Side-chain swaps in a nanobody against a YlxP-like protein

The target is a YlxP-like protein from Deinococcus: MALGYVGTLTLRLEMPWVGSLKEKRALVRPIVERVKSRFPVSVARLDGLDAHDWEVVGVVTVSNDAAWVEETLRHVADFFAEQGEYRVTAEDTDVFPLGHDED

The starting nanobody, numbered sequentially like the target, is: QVQLVESGGGSVQAGGSLRLSCAASGSISSVVIMGWYRQAPGKQRELVAAIISDGRTRYADFVKGRFTISRDNAKNTVYLQMNSLKPEDTAVYYCKAIGEDDDDPDDFGEYWGQGTQVTVSS

Every structure and every verdict on binding here comes from computation, not measurement.

The first mutant pairs R58Q in CDR2 with F108I in CDR3 and is inferior by the score. Q58 still rests on the target's W17, but gives up arginine's packing on E85 and hydrogen bond to the G84 backbone. I108 keeps the target's A26 and loses R25. The starting nanobody remains the template, the best design so far and the base for further swaps.

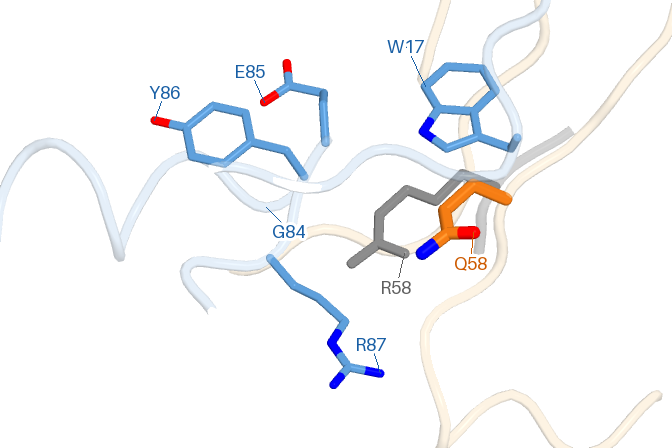
R58Q beside the target's W17, G84 and E85, with the old side chain gray, the new one orange and target residues blue. Throughout, dashed lines are the polar contacts of just the one model drawn; the text goes by what most predictions agree on, which may be fewer bonds.

With A50K and I51G in CDR2, the nanobody is far less likely to bind, by the model, and no reliable pose emerges. A50 lies against the target's W17, where a long, charged lysine may not fit. I51 only grazes W17, so glycine there might instead unsettle the nanobody's fold.

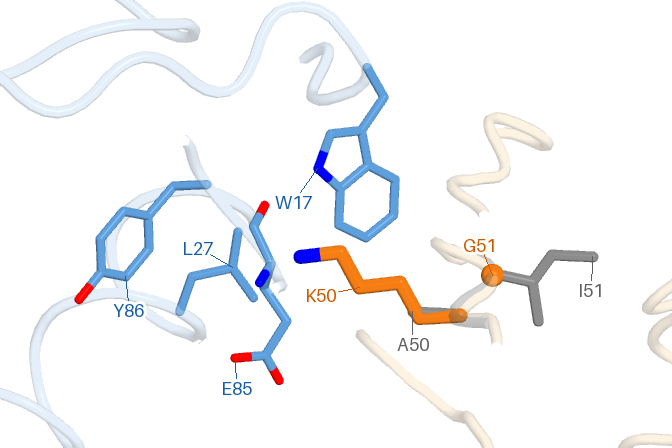
A50K and I51G laid onto the template's pose, near the target's W17, L27 and E85.

The CDR3 swaps D106S and F108Q leave the score about level, and the template stays. Position 106 loses its backbone hydrogen bond to the target's R29, while Q108 leans on R29 instead of R25 and A26. The nanobody's E100 trades a salt bridge with K22 for bridges with R25 and R29, perhaps offsetting the losses.

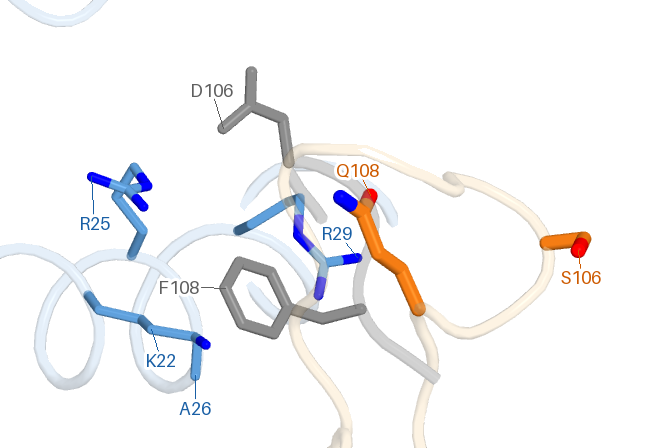
D106S and F108Q beside the target's R25, A26 and R29.

A50F with I52R is strongly disfavored by the calculation, which cannot place the nanobody with confidence. Both original residues sit against the target's W17, with I52 also meeting E23. Larger side chains probably crowd this patch.

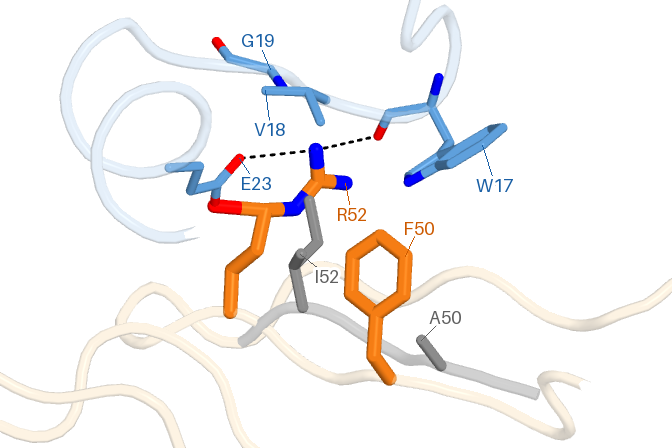
A50F and I52R near the target's W17 and E23.

Combining V32R in CDR1 with I51L is predicted to diminish binding sharply, leaving no dependable pose. V32 nestles against the target's E23 and A26, a spot that may be too tight for arginine, though the change in shape at 51 could also matter.

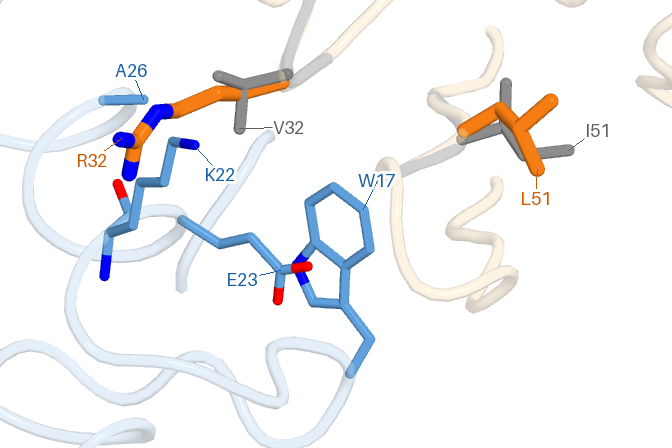
V32R and I51L laid onto the template's pose, near the target's W17, E23 and A26.

R58M plus F108L is far inferior by the score, and its pose is uncertain. Methionine cannot offer arginine's side-chain hydrogen bond to the target's G84 backbone, and leucine has less surface than phenylalanine for R25 and A26. Either could contribute.

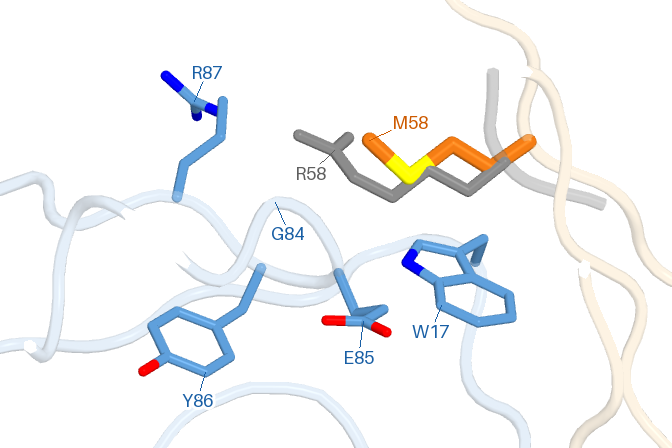
R58M beside the target's W17, G84 and E85.

For I52W with E100Y, the modelled interaction gets much weaker and no convincing complex forms. Tyrosine removes the charge that paired with the target's K22, while tryptophan puts bulk beside W17 and E23. As with arginine, crowding at 52 is a plausible cause.

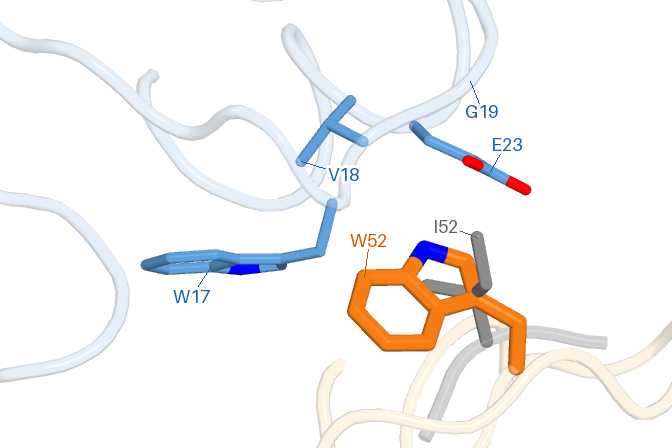
I52W near the target's W17, G19 and E23.

I52A with D106E is favored by the calculation and becomes the template. Alanine only brushes the target's W17 and E23, but the nanobody's I33 now reaches W17, suggesting that a smaller residue lets the surfaces settle differently. Glutamate, longer than aspartate, packs against the target's R29 and forms a salt bridge with it. Either swap may account for the gain.

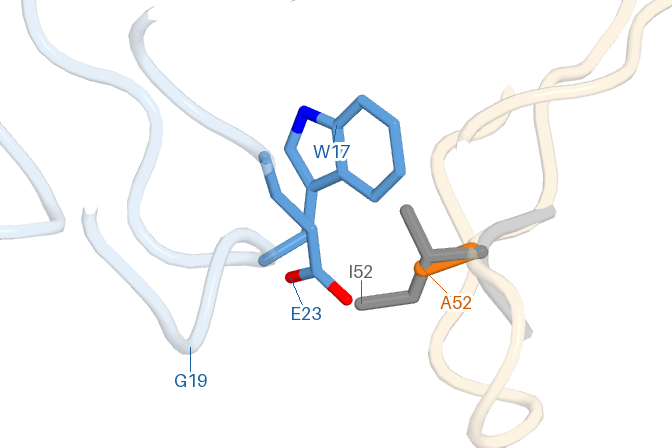
I52A beside the target's W17, G19 and E23.

The CDR2 swaps R56G and T57A are predicted to boost binding, and both are carried forward. Glycine surrenders arginine's salt bridge with the target's E23 and hydrogen bonds to the W17 and V18 backbone, while position 57 stays peripheral. In exchange, the nanobody's A52 packs against E23 and its S53 makes a backbone hydrogen bond there. Removing a long side chain may let the loop sit closer.

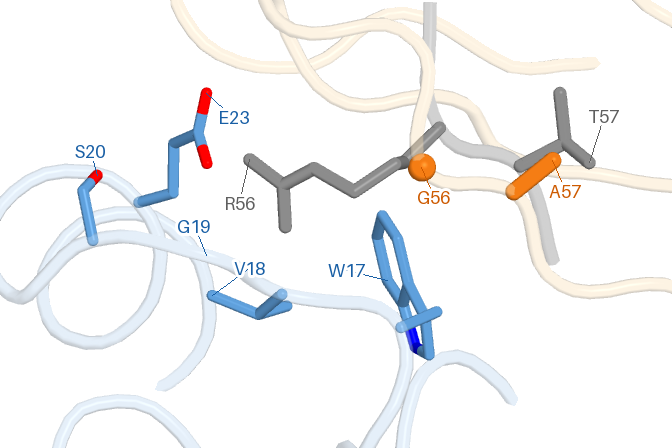
R56G and T57A near the target's W17, V18, G19 and E23.

A57I with F108V makes the modelled interaction weaker, so the template is unchanged. Position 57 hardly meets the target either way. F108 spreads across the target's R25, A26, R29 and P30, whereas valine reaches only A26, making lost helix coverage the likelier explanation.

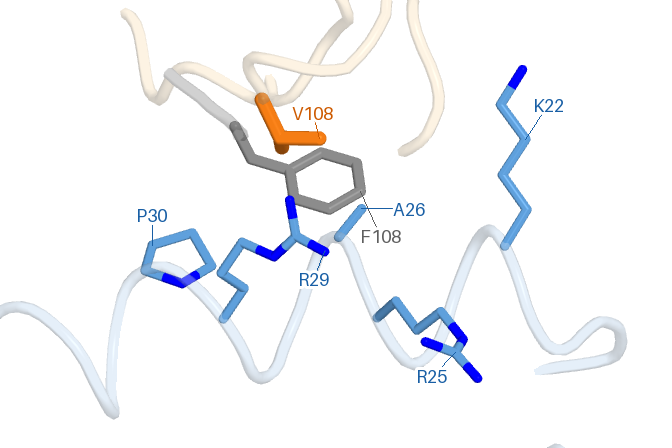
F108V beside the target's R25, A26, R29 and P30.

The mutant carrying D54S and R58N is superior by the score and takes over as template. D54 held a negative charge near the target's negative E23, and serine replaces that likely repulsion with side-chain and backbone hydrogen bonding. N58 lets go of the target's E85 and R87 but retains W17 and, in this model, the hydrogen bond to G84 that glutamine lacked.

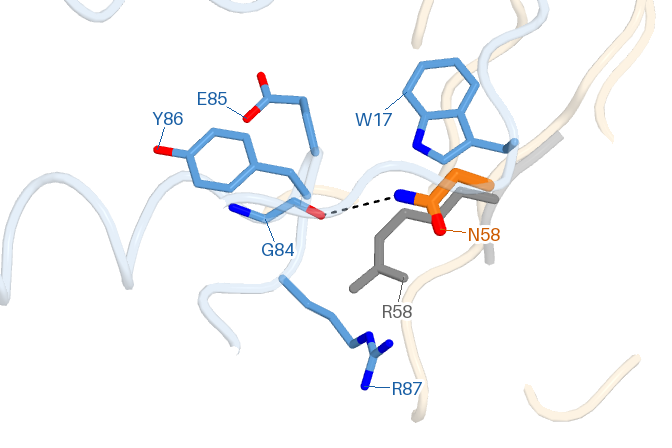
R58N beside the target's W17, G84, E85 and R87.

With S30D, S53E, G99I and E100Q together, the nanobody is more likely to bind, by the model, and all four enter the template. D30 and E53 form salt bridges with the target's K22, taking over from position 100, which now scarcely touches it. E53 also sits near the like charge of E23, a cost apparently outweighed. Position 99 has no lasting contact. Elsewhere, the nanobody's F108 gains K22 and its E106 bridges to R29 again.

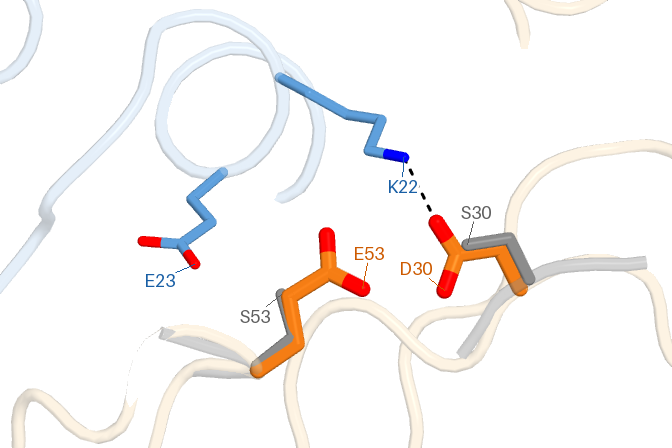
S30D and S53E beside the target's K22 and E23.

I51R with F108G is disfavored by the calculation and is set aside. R51, like isoleucine, only skims the target's W17. Glycine forfeits all the ring's packing on the target's K22, R25, A26 and R29, and the nanobody's E106 loses a salt bridge with R25. The ring may help hold CDR3 against the helix.

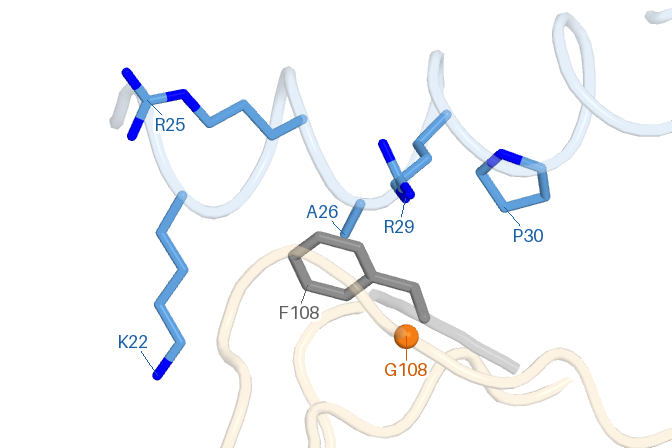
F108G beside the target's K22, R25, A26 and R29.

A52S, E106D, F108Q and E110D together are predicted to diminish binding. S52 adds a hydrogen bond to the target's E23, and Q108 bonds to R29 and the A26 backbone while leaving K22 and R25. The shorter acids reach less: D106 keeps its salt bridge with the target's R29 but not R25, and D110 loses the one with R34. The new hydrogen bonds evidently do not compensate.

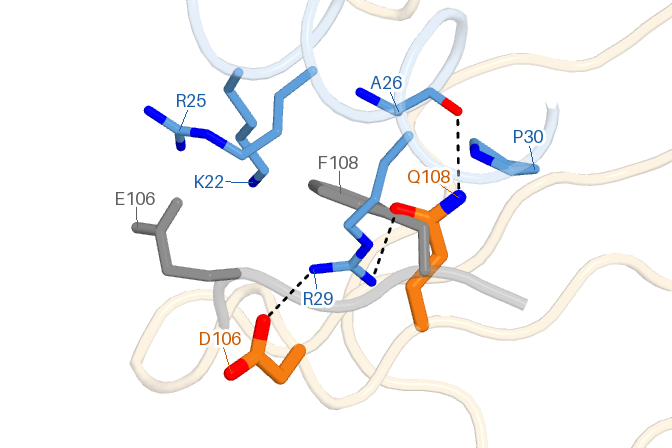
E106D and F108Q beside the target's R25, A26 and R29.

The modelled interaction becomes far weaker with I33M, G56R, F108A and E110W. M33 adds contact with the target's E23, R56 meets W17 and G19, and W110 covers P30, I31, R34 and Q83. However, tryptophan removes the salt bridge to R34, and A108 holds only A26. Touching more residues does not ensure a better predicted interface.

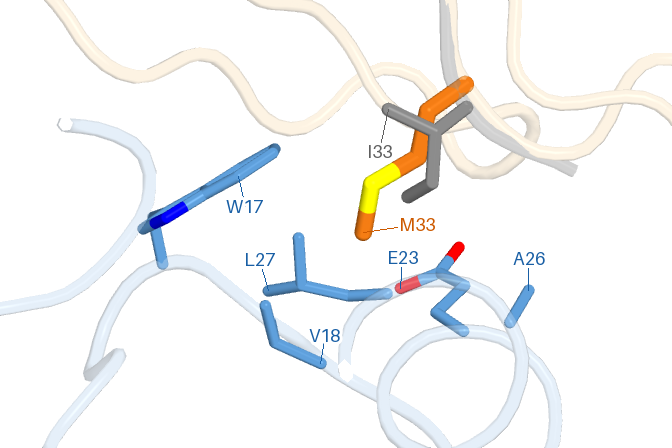
I33M near the target's W17, E23 and L27.

V31I with I98T makes little difference to the score and is not adopted. CDR1 position 31 has no persistent target contact with either residue. In CDR3, threonine rests on the target's A26 as isoleucine does, consistent with their similar branched shapes.

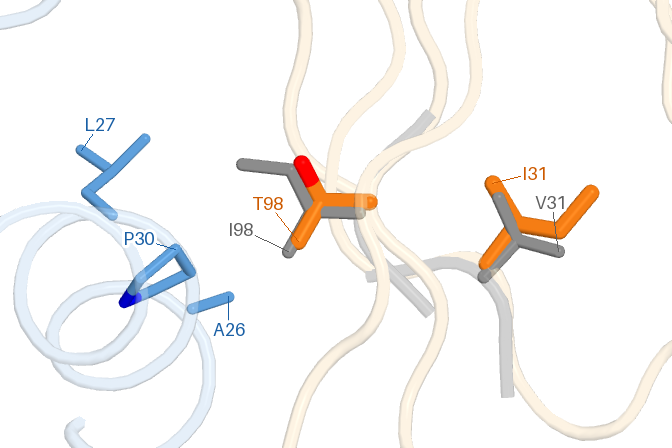
V31I and I98T, shown with the target's A26, L27 and P30.

Swapping in I33F and K96R leaves the nanobody much less likely to bind, by the model. F33 adds the target's V18, E23 and A26 to W17 and L27, while R96, like lysine, pairs with E85 and sits near the positive R34. The nanobody's E106 loses its bridge to R29, and its E110 leaves P30. Added bulk may displace CDR3, though the contacts do not fully explain so large a drop.

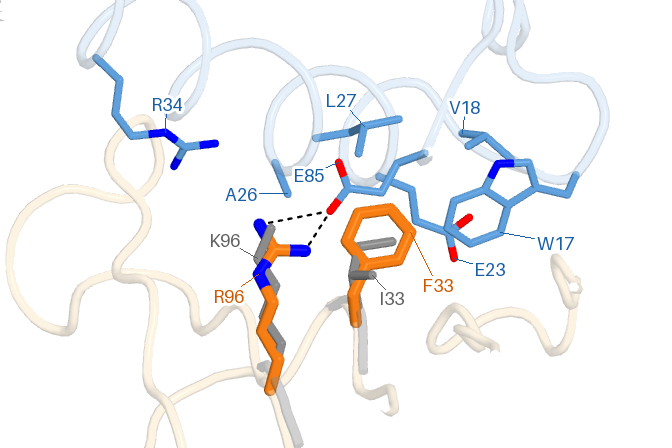
I33F and K96R near the target's W17, L27, R34 and E85.

The calculation heavily disfavors V32Y, A50F, E53T and I98W in combination. Y32 meets the same target residues as valine, F50 extends to E85, and W98 reaches L27 and E85. Meanwhile, the salt bridges from positions 30 and 53 to the target's K22 disappear, as does the one from E106 to R25. Crowding and lost charge pairing probably both contribute.

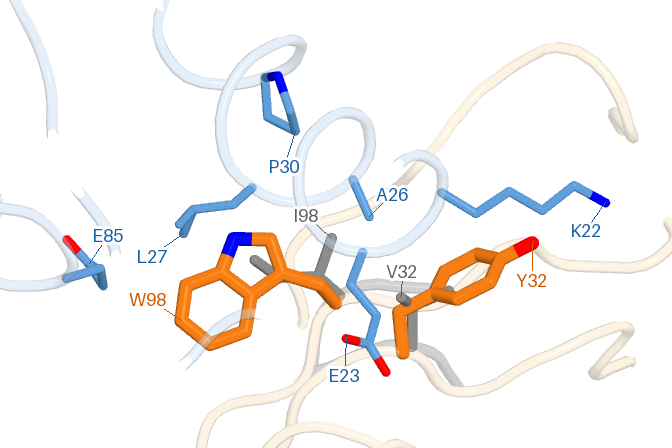
V32Y and I98W near the target's K22, E23, A26, L27 and E85.

I98T with D102P leaves predicted binding essentially unchanged, and the template stands. Threonine again preserves contact with the target's A26, and CDR3 position 102 stays clear of the target as either aspartate or proline.

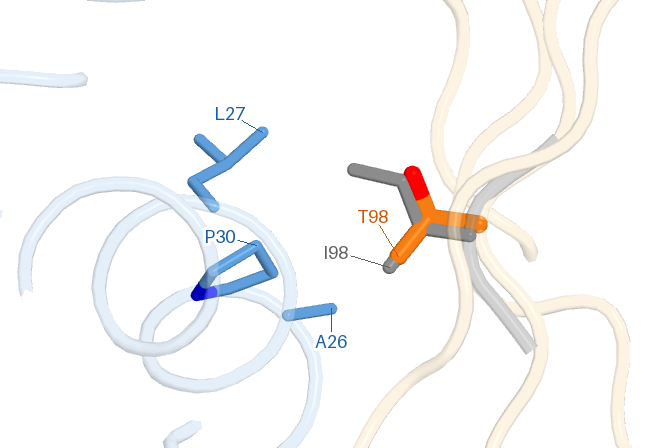
I98T beside the target's A26, L27 and P30.

The best design, far superior to the start by the score and with a confidently predicted interface, carries S30D, I52A, S53E, D54S, R56G, T57A, R58N, G99I, E100Q and D106E: QVQLVESGGGSVQAGGSLRLSCAASGSISDVVIMGWYRQAPGKQRELVAAIAESGGANYADFVKGRFTISRDNAKNTVYLQMNSLKPEDTAVYYCKAIIQDDDDPEDFGEYWGQGTQVTVSS

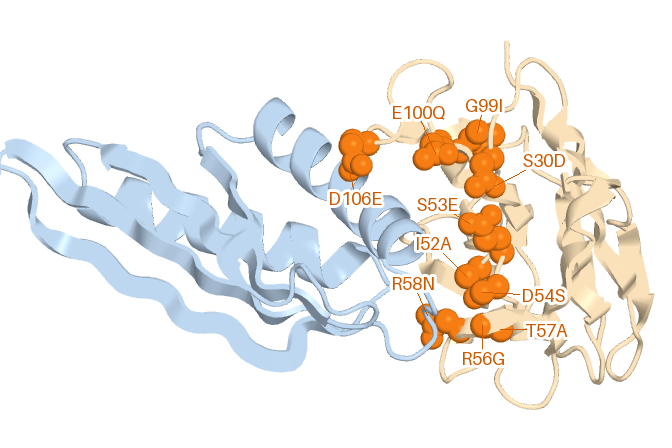
The final complex, with the target pale blue, the nanobody pale orange and side chains that differ from the start as orange spheres.

Because the swaps came in groups, individual preferences remain inferences. Around the target's W17 and E23, the predictions favor a compact CDR2: alanine at 50 and 52, glycine at 56, asparagine at 58 and a neutral hydrogen-bonding serine at 54. Along the target helix, they favor modest hydrophobic residues at 32 and 33, isoleucine or threonine at 98, and the broad ring of F108, although glutamine there is tolerated in one setting.

The target's positive side chains suit acidic partners, with D30 and E53 facing K22, E106 reaching R25 and R29, and E110 reaching R34. The target's E85 is held by the nanobody's K96 and framework residues Y37 and L47. The predictions argue against extra bulk at 32, 33, 50, 52 and 98, replacing I51, shortening the glutamates at 106 and 110, and putting smaller aliphatic residues or glycine in place of F108.